# Fitting a minibinder to a YbaK/prolyl-tRNA synthetase associated region

How can a small protein cover a hydrophobic patch that is bordered by positive charge? The YbaK/prolyl-tRNA synthetase associated region from Desulfurococcaceae posed this problem with a site where leucine and valine lay among arginines, a lysine and exposed backbone groups. Burying nonpolar surface generally helps binding, but polar groups that lose their water need new partners.

Target sequence: MSRRGTPERVRGLLEEKGVWYRFYEFPEHTATVEAAVKQVGADPGRIIKTLILIDDEGNYVAAIIPGNKRLSLEKLSRIIGKKLRLARAREVEKATGYPVGAVPPVGHGLKTYVDREVLNVETVIGGGGSTHSLLEMRTKDLLALIQPTVSDIAE

Starting binder, 90 residues: MEEVKLTEEEKKVVEEIAEKIKEIAEKNNGYPSSQDVLFDSGELSKLMREAVKEGKISEENLKEGLKQYFKEFDEDADEWVDIYIEAILG

Predicted starting complex, target first:
């Protein structure tokens, strides 16, 4: 059985790798971009979301985009060469071990595509492994850990 | 098993929220259960919180109303509604 994703698992990974991070935990949820911006007072451009997709062969992939943008399924499908849909909430948890809205940018183990505009900021803030937590890390460390395909996938 | 009996006011609240969920899903070429519904849902979160805070519907009746509304459209409704309610209200 795979283990459930938790904030402790993702923080443990980053500590093992010697990667700087900042962890935020709130009494209220942070599962939406608006809530995350309000709680941390961060520039909205530093908020990222980790979206999980399923291709027409049943394989999962991840896409990381700025929180203030939408994923372009058409652009990503063209890059991958397969039809894609966003995973349903149940499928997100199955694929990653994390609830929808809580998926960290690292630690899920999926092949990952990162929108080019994510690179425009020095640090990013994404899901922290629960619906009440956020994780901040350096963009360069994110890229080094996940080694993504960087492309134009948002609109 | 009997369906949860909602007042007419509660039914209107459930329908308003369900229509917002559908609007967001359509914008994202997804299902009501898609991740983008939650991420693009600041208005949805506000609607849910205000309805419960103002006493127009209890959290439990909102949850059950949404499950009943989406039951014929999405067999996974029982699961994803619980997730969204917990993420937004809990």
């Amino acid at each position: 059985m795979s283990r459930r994703g938790t904030p402790e698992r993702v923080r443990g990974l980053l500590e093992e790798k010697g990667v700087w991070y900042r962890f935020y935990e709130f009494p209220e949820h942070t599962a939406t971009v608006e809530a995350a911006v309000k709680q941390v007072g961060a520039d909205p451009g530093r908020i990222i979301k980790t979206l999980i997709l399923i291709d027409d062969e049943g394989n999962y992939v991840a896409a990381i985009i700025p929180g203030n943008k939408r994923l372009s399924l058409e652009k990503l499908s063209r890059i991958i060469g397969k039809k894609l849909r966003l995973a349903r909430a149940r499928e997100v948890e199955k694929a990653t071990g994390y609830p929808v809205g809580a998926v960290p940018p690292v630690g899920h183990g999926l092949k990952t595509y990162v929108d080019r505009e994510v690179l425009n900021v020095e640090t990013v803030i994404g899901g922290g492994g629960s619906t009440h937590s956020l994780l901040e890390m350096r963009t360069k460390d994110l890229l080094a850990l996940i080694q993504p395909t960087v492309s134009d996938i948002a609109e | 098993m009997e369906e949860v009996k909602l007042t007419e006011e509660e039914k209107k609240v459930v329908e308003e929220i369900a229509e917002k969920i559908k609007e967001i899903a359509e914008k994202n070429n997804g299902y009501p259960s898609s991740q983008d519904v939650l991420f693009d849902s600041g208005e949805l979160s506000k609607l849910m919180r205000e309805a419960v805070k103002e006493g127009k519907i209890s959290e439990e009746n909102l949850k059950e109303g949404l499950k009943q509304y989406f039951k014929e459209f999405d067999e996974d409704a029982d699961e994803w509604v619980d997730i969204y309610i917990e993420a937004i209200l809990g």

The binder initially met the site mainly through helix 2 and the loop before it, with helices 1 and 4 contributing. Each trial altered the best design so far, called the template. All structures and effects on binding were predicted by computer rather than measured.

## Trial 1: E2->K/S33->D/Q35->D

Binder E2 had no lasting target contact. Loop residue S33 lay against target R88 and shared a backbone hydrogen bond with A89. In helix 2, Q35 touched target L51, I52, V92 and V100 and hydrogen-bonded to the backbone of I52 and A87.

With these substitutions, the modelled complex seemed more tightly bound, and the variant became the template. D33 kept the backbone bond, adding a salt bridge to target R88 and a hydrogen bond to the A89 backbone. D35 now bonded to the backbone of target G101, and binder D36 paired with target R70. Added acidity plausibly suited this basic site, although no substitution was tested alone.

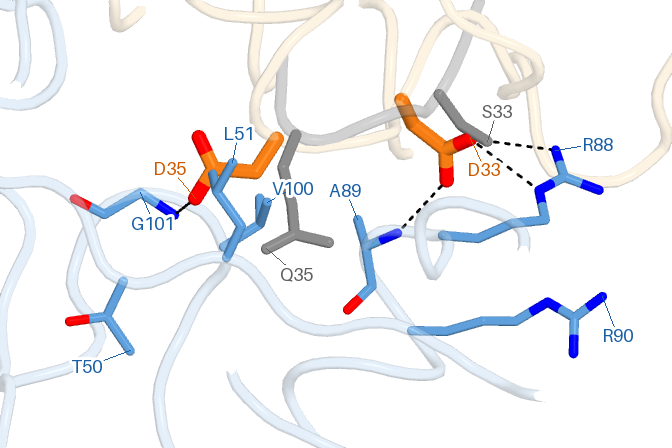
Q35->D and S33->D near target L51, R88, A89 and G101, with old side chains in gray, new ones in orange and target residues in blue. The close-ups each come from a single predicted structure, whose polar contacts are dashed; the text goes by what most predictions agree on, which may be fewer bonds.

## Trial 2: D33->S/D35->Q/F39->L

This trial restored the original residues at 33, beside target R88, and 35, beside target L51. It also replaced F39 in helix 2, whose ring lay among target H29, A31, T32, V100 and G101.

The combination was predicted to be unfavorable for binding and was dropped. Q35 recovered its earlier contacts, but S33 only grazed target R88 and A89, while L39 met K49 and the V33 backbone. Losing the salt bridge, the aromatic ring or both could explain the decline.

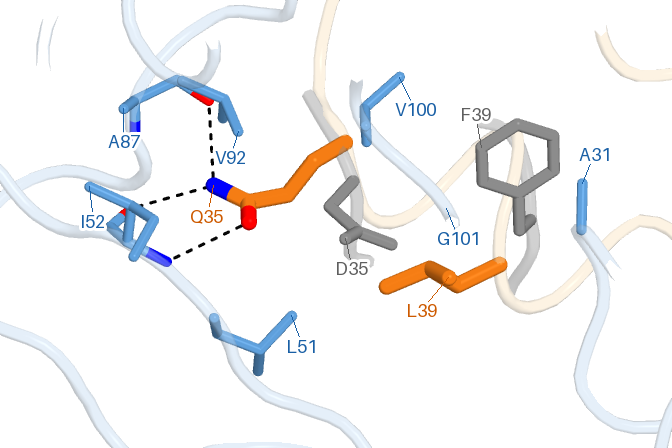
D35->Q and F39->L beside target A31, L51, I52 and V100.

## Trial 3: Y31->S

Y31, in the binder loop before helix 2, rested against target R85 and R88.

The serine variant's predicted binding fell far short of the template's, and it could not be placed reliably on the target. A tyrosine ring offers a broad face to arginine side chains, and serine was probably too small to replace that support.

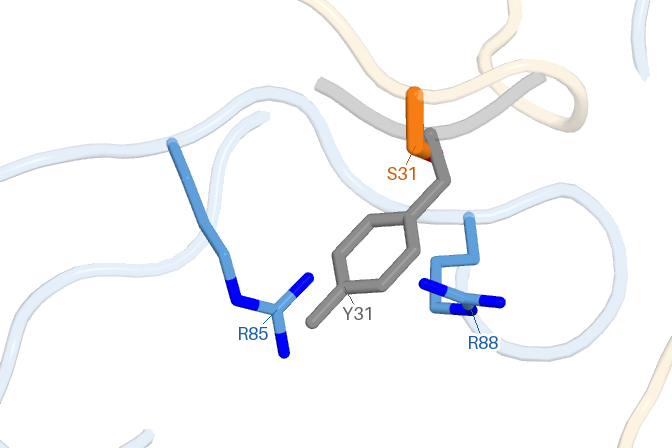
Y31->S with target R85 and R88.

## Trial 4: N28->W/S34->W/D76->Q

N28 in helix 1 hydrogen-bonded to target R70. Loop residue S34 touched target L86 and bonded to the A87 backbone, while D76 in helix 4 formed salt bridges with target R88 and R90.

With these substitutions, the computed complex seemed much more loosely bound, and no dependable arrangement emerged. The tryptophans may have crowded the interface, and glutamine removed a complementary charge, but these effects could not be separated.

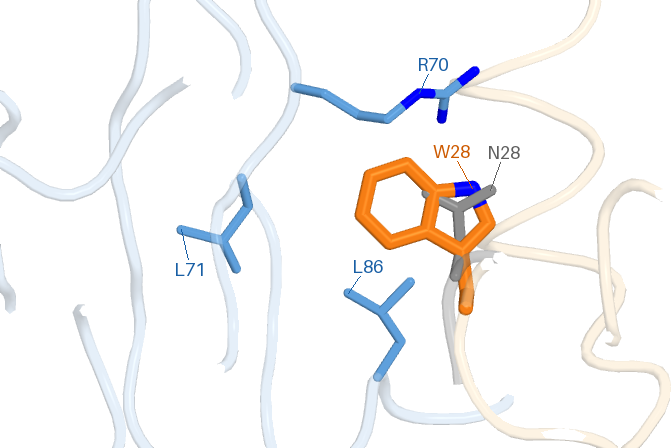
N28->W near target R70, L71 and L86, with the variant overlaid on the template's pose.

## Trial 5: D33->E/I83->M

Binder D33 held target R88 and A89, whereas I83 in helix 4 only brushed target A89 and V100.

The pair was predicted to be strongly unfavorable for binding, leaving the binder's position uncertain. Glutamate retained the charge, but its extra carbon may have pushed the carboxylate out of hydrogen-bonding position. The methionine could also have contributed.

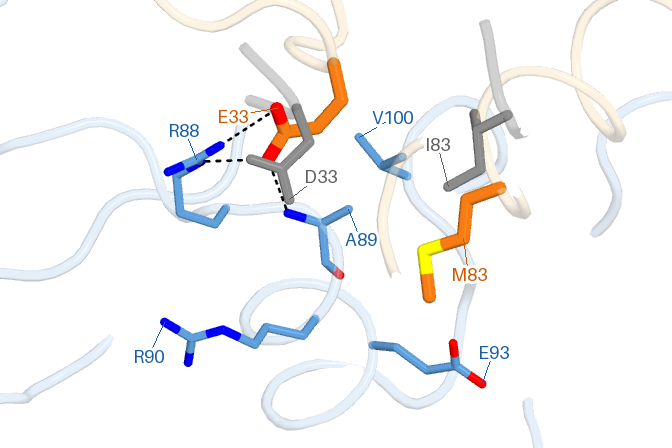
D33->E and I83->M near target R88, A89 and V100.

## Trial 6: N29->K

Binder loop residue N29 touched target L73 and hydrogen-bonded to the L84 backbone.

The lysine variant outperformed the template in predicted binding and replaced it. K29 made only glancing contact with target L73 and L86. Elsewhere, binder R49 gained a hydrogen bond to target H29, and binder K27 settled against target R70 despite their like charges. Binder D36 lost its bridge to that arginine, and F39 lost some packing. These mixed changes did not readily explain the gain.

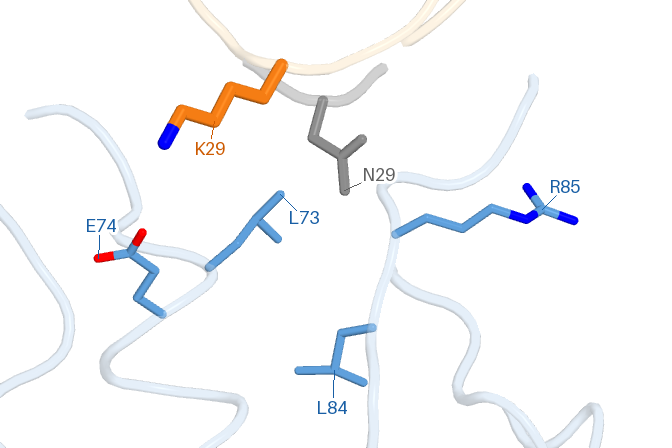
N29->K beside target L73, E74, L84 and R85.

## Trial 7: D33->F/F39->E

Binder D33 still paired with target R88, while F39 now lay against target K49, L51 and G101.

With acid and aromatic ring exchanged, the modelled complex seemed far more loosely bound and had no well-defined geometry. The binder's overall charge was unchanged, suggesting that the location of each kind of side chain mattered.

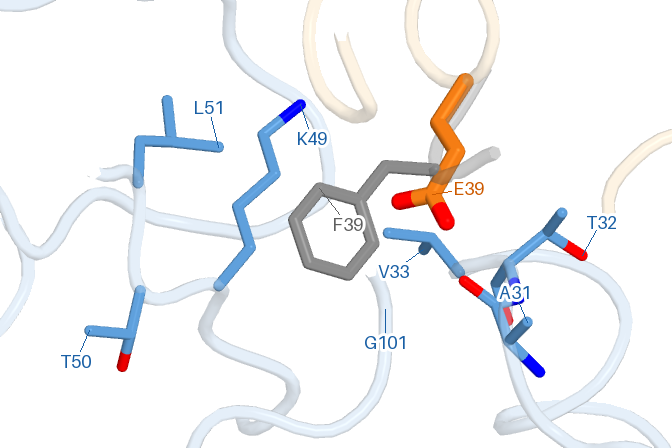
F39->E among target A31, V33, K49, L51 and G101.

## Trial 8: N28->M/D33->Q/S34->F

All three binder residues made hydrogen bonds: N28 to target R70, D33 to the backbone of target A89, and S34 to that of target A87.

Replacing them was computed to be highly unfavorable for binding, with no trustworthy placement. Larger side chains may have disrupted a closely fitted polar network, though the loss could not be assigned to any one of them.

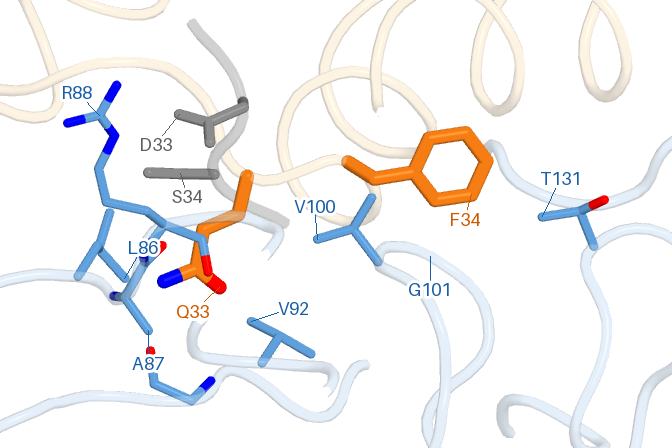
D33->Q and S34->F near target L86, A87 and R88, with the variant superimposed on the template's pose.

## Trial 9: Y31->S

This substitution recurred in the template carrying K29, where binder Y31 still leaned on target R85 and R88.

The variant's predicted binding again greatly underperformed the template's, and its orientation was unresolved. The same result in two backgrounds strengthened the inference that the ring helped seat the loop.

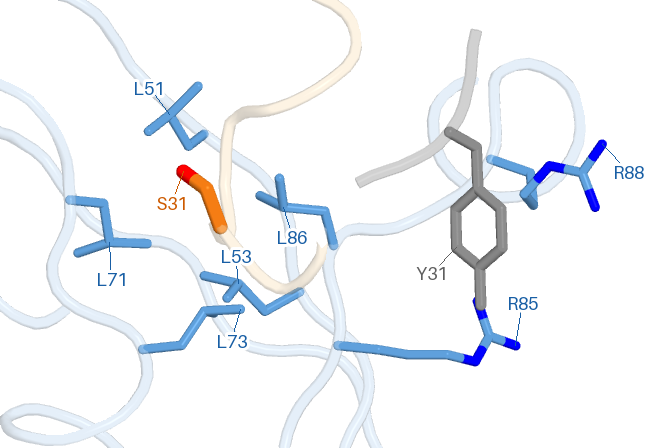
Y31->S near target R85, L86 and R88, with the variant placed in the template's pose.

## Trial 10: D36->A/K46->E

In helix 2, D36 formed a salt bridge with target K49 and touched L51. Binder K46 had no persistent partner on the target.

With both substitutions, the predicted complex seemed more tightly bound, and they were carried forward. A36 nestled against target L51 and L86. Binder D35 shifted from target V100 and G101 to L51 and the I52 backbone, and the backbone of binder I88 bonded to target H29.

A small, helix-favoring alanine may have suited the space beside the leucines better than a carboxylate, which is costly to strip of water. E46 could also have helped through longer-range attraction to the basic site.

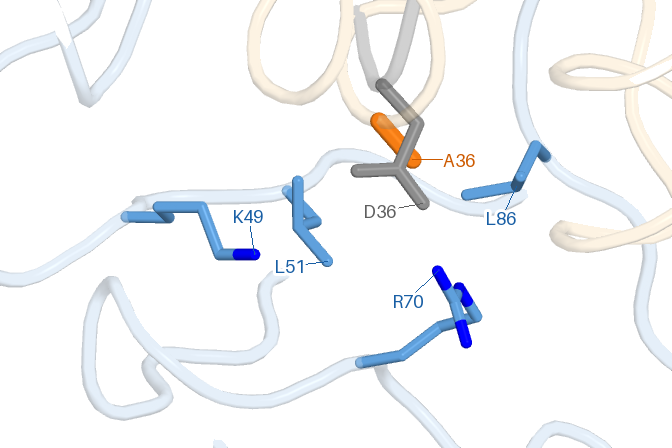
D36->A with target K49, L51, R70 and L86.

## Trial 11: A36->P/A87->R/L89->V

Binder A36 sat against target L51 and L86. In helix 4, the backbone of binder A87 hydrogen-bonded to target H29, which binder L89 scarcely reached.

This set was predicted to be very unfavorable for binding, and no new contacts could be read with confidence. Proline may have distorted helix 2, or the long arginine may have fitted poorly near target H29.

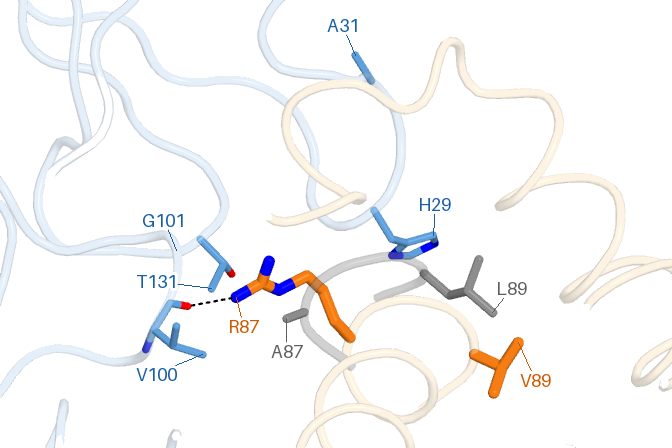
A87->R and L89->V near target H29, A31 and T131.

## Trial 12: E19->K/D82->E/I88->S

Neither E19 in helix 1 nor D82 in helix 4 contacted the target consistently. Binder I88 bonded through its backbone to target H29.

The variant's computed binding surpassed the template's, so it became the new template. None of the new residues held a steady target contact. Binder D76 gained packing against target R88, and binder A87 against target H29, while hydrogen bonds to that histidine disappeared. The contacts offered no clear reason for the improvement.

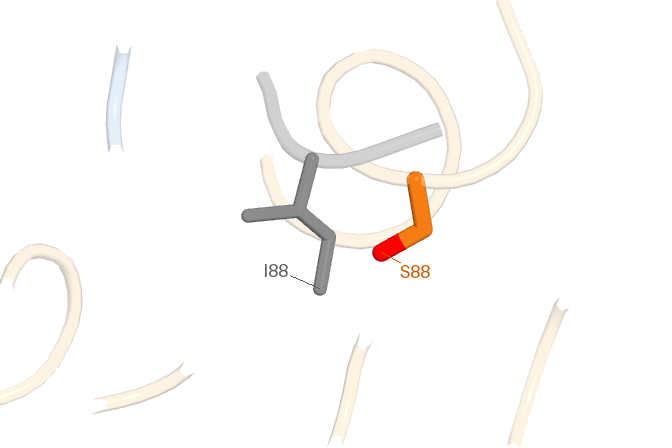
I88->S, with the old binder overlaid on the new pose and no target residue close enough to draw.

## Trial 13: L38->M/F39->N/E43->P

Along helix 2, L38 touched target V100, and E43 skimmed target E34. Binder F39 contacted target A31, K49, L51 and G101 and shared a backbone hydrogen bond with V33.

With these substitutions, the modelled complex seemed much looser and lacked a credible binding mode. Removing the ring and putting proline into a helix were both plausible causes, while the effect of methionine remained unknown.

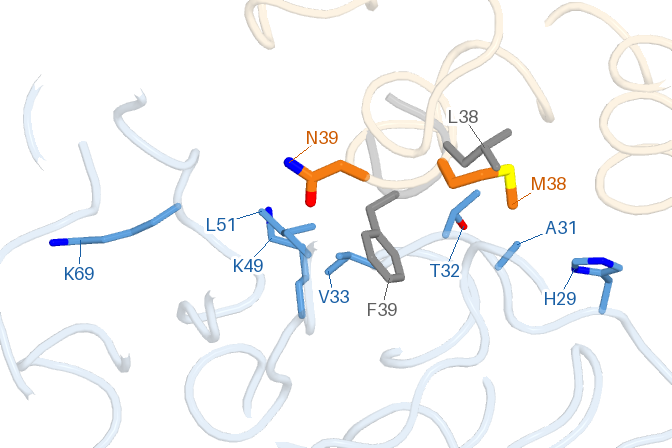
F39->N and L38->M near target A31, V33, K49 and L51, with the variant aligned to the template's pose.

## Trial 14: N28->E/E43->N

Binder N28 rested against target R70, and binder E43 lay at the fringe of target E34.

The pair was predicted to be unfavorable for binding and was not kept. Both new residues retained the old contacts, but E28 formed no salt bridge with target R70, and binder D40 lost its own. Adding an acid near that arginine may have disturbed an existing pairing.

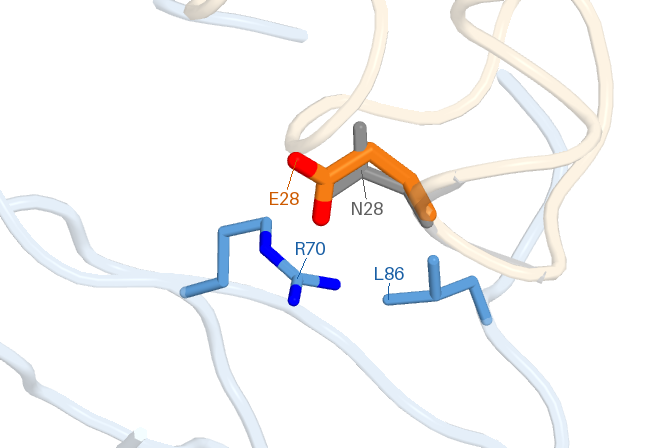
N28->E beside target R70 and L86.

## Trial 15: D33->L

Here binder D33, with its salt bridge to target R88 and hydrogen bonds to A89, was replaced alone.

The leucine variant trailed the template by a wide margin in predicted binding, with no reliable docked position. Leucine branches much as aspartate does but lacks its charge and side-chain hydrogen bonding, which pointed to a need for polar chemistry here.

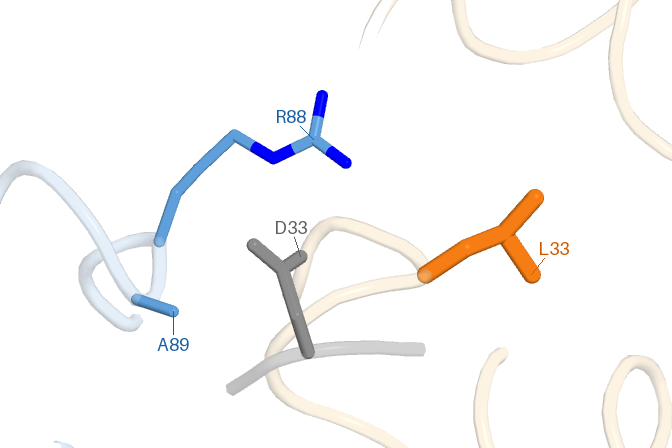
D33->L beside target R88 and A89, with the variant overlaid on the template's pose.

## Trial 16: Y31->F/D33->L/D35->L

Binder Y31 and D33 both engaged target R88, while binder D35 touched target L51 and bonded to the I52 backbone.

With all three made nonpolar, the computed complex seemed far more loosely bound, and its structure was uncertain. Because D33->L had caused a large loss alone, this trial revealed little about the other substitutions.

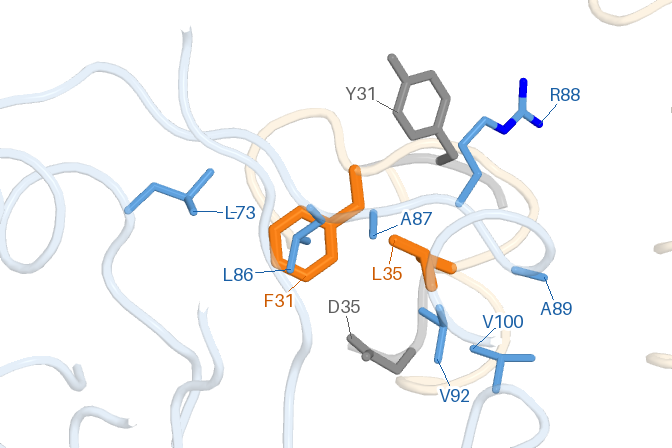
D35->L and Y31->F near target L86, R88 and V100, with the variant set onto the template's pose.

## Trial 17: K27->D

K27 in helix 1 lay against target R70, bringing positive charges close together.

K27->D was predicted to be roughly neutral for binding, and the template stayed. D27 hardly reached the arginine, so any relief from repulsion may have been offset by lost packing.

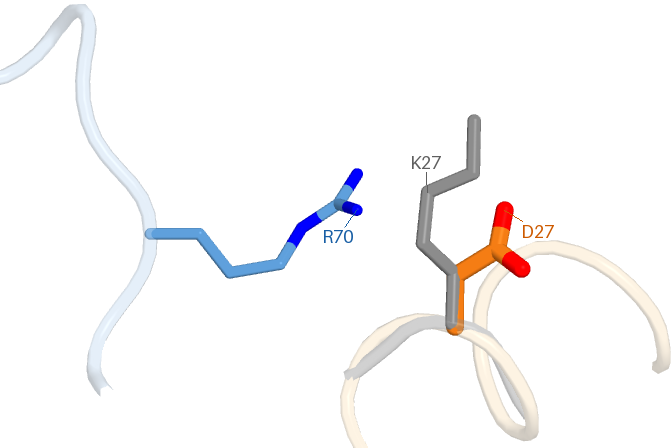
K27->D with target R70.

## The resulting design

The best design came from trial 12 and carried E2->K/E19->K/N29->K/S33->D/Q35->D/D36->A/K46->E/D82->E/I88->S. Its predicted binding was far better than that of the starting binder, and its interface was modelled with confidence.

Final sequence: MKEVKLTEEEKKVVEEIAKKIKEIAEKNKGYPDSDAVLFDSGELSELMREAVKEGKISEENLKEGLKQYFKEFDEDADEWVEIYIEASLG

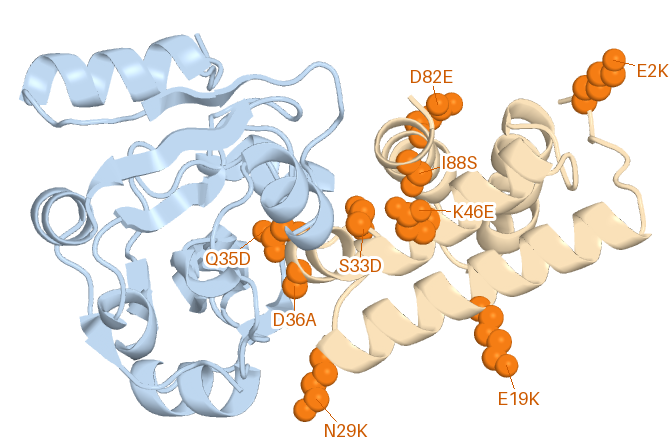
The final complex, with the target in pale blue, the binder in pale orange and side chains that differ from the start as orange spheres.

## What this target wants from a binder

The predictions favored a closely fitted loop against target R88 and A89. The clearest evidence was for tyrosine at binder position 31 and aspartate at 33, where serine and leucine, respectively, each caused a large predicted loss alone.

Support elsewhere came from contacts and combined substitutions. The favored binder offered short polar side chains, S34 and D35, to the target backbone. It covered the patch around target L51, L86 and V100 with a small A36, an aliphatic L38 and an aromatic F39. Around that patch, binder D40 paired with target K49 and R70, binder D74 with target R88, and binder D76 with target R88 and R90.

The predictions disfavored variants with larger residues at 33 or 34, no ring at 39, or proline in helix 2. Extra acids near target R70 brought no predicted gain. Overall, they favored acids placed where they could reach a specific partner, with nonpolar side chains over the hydrophobic patch.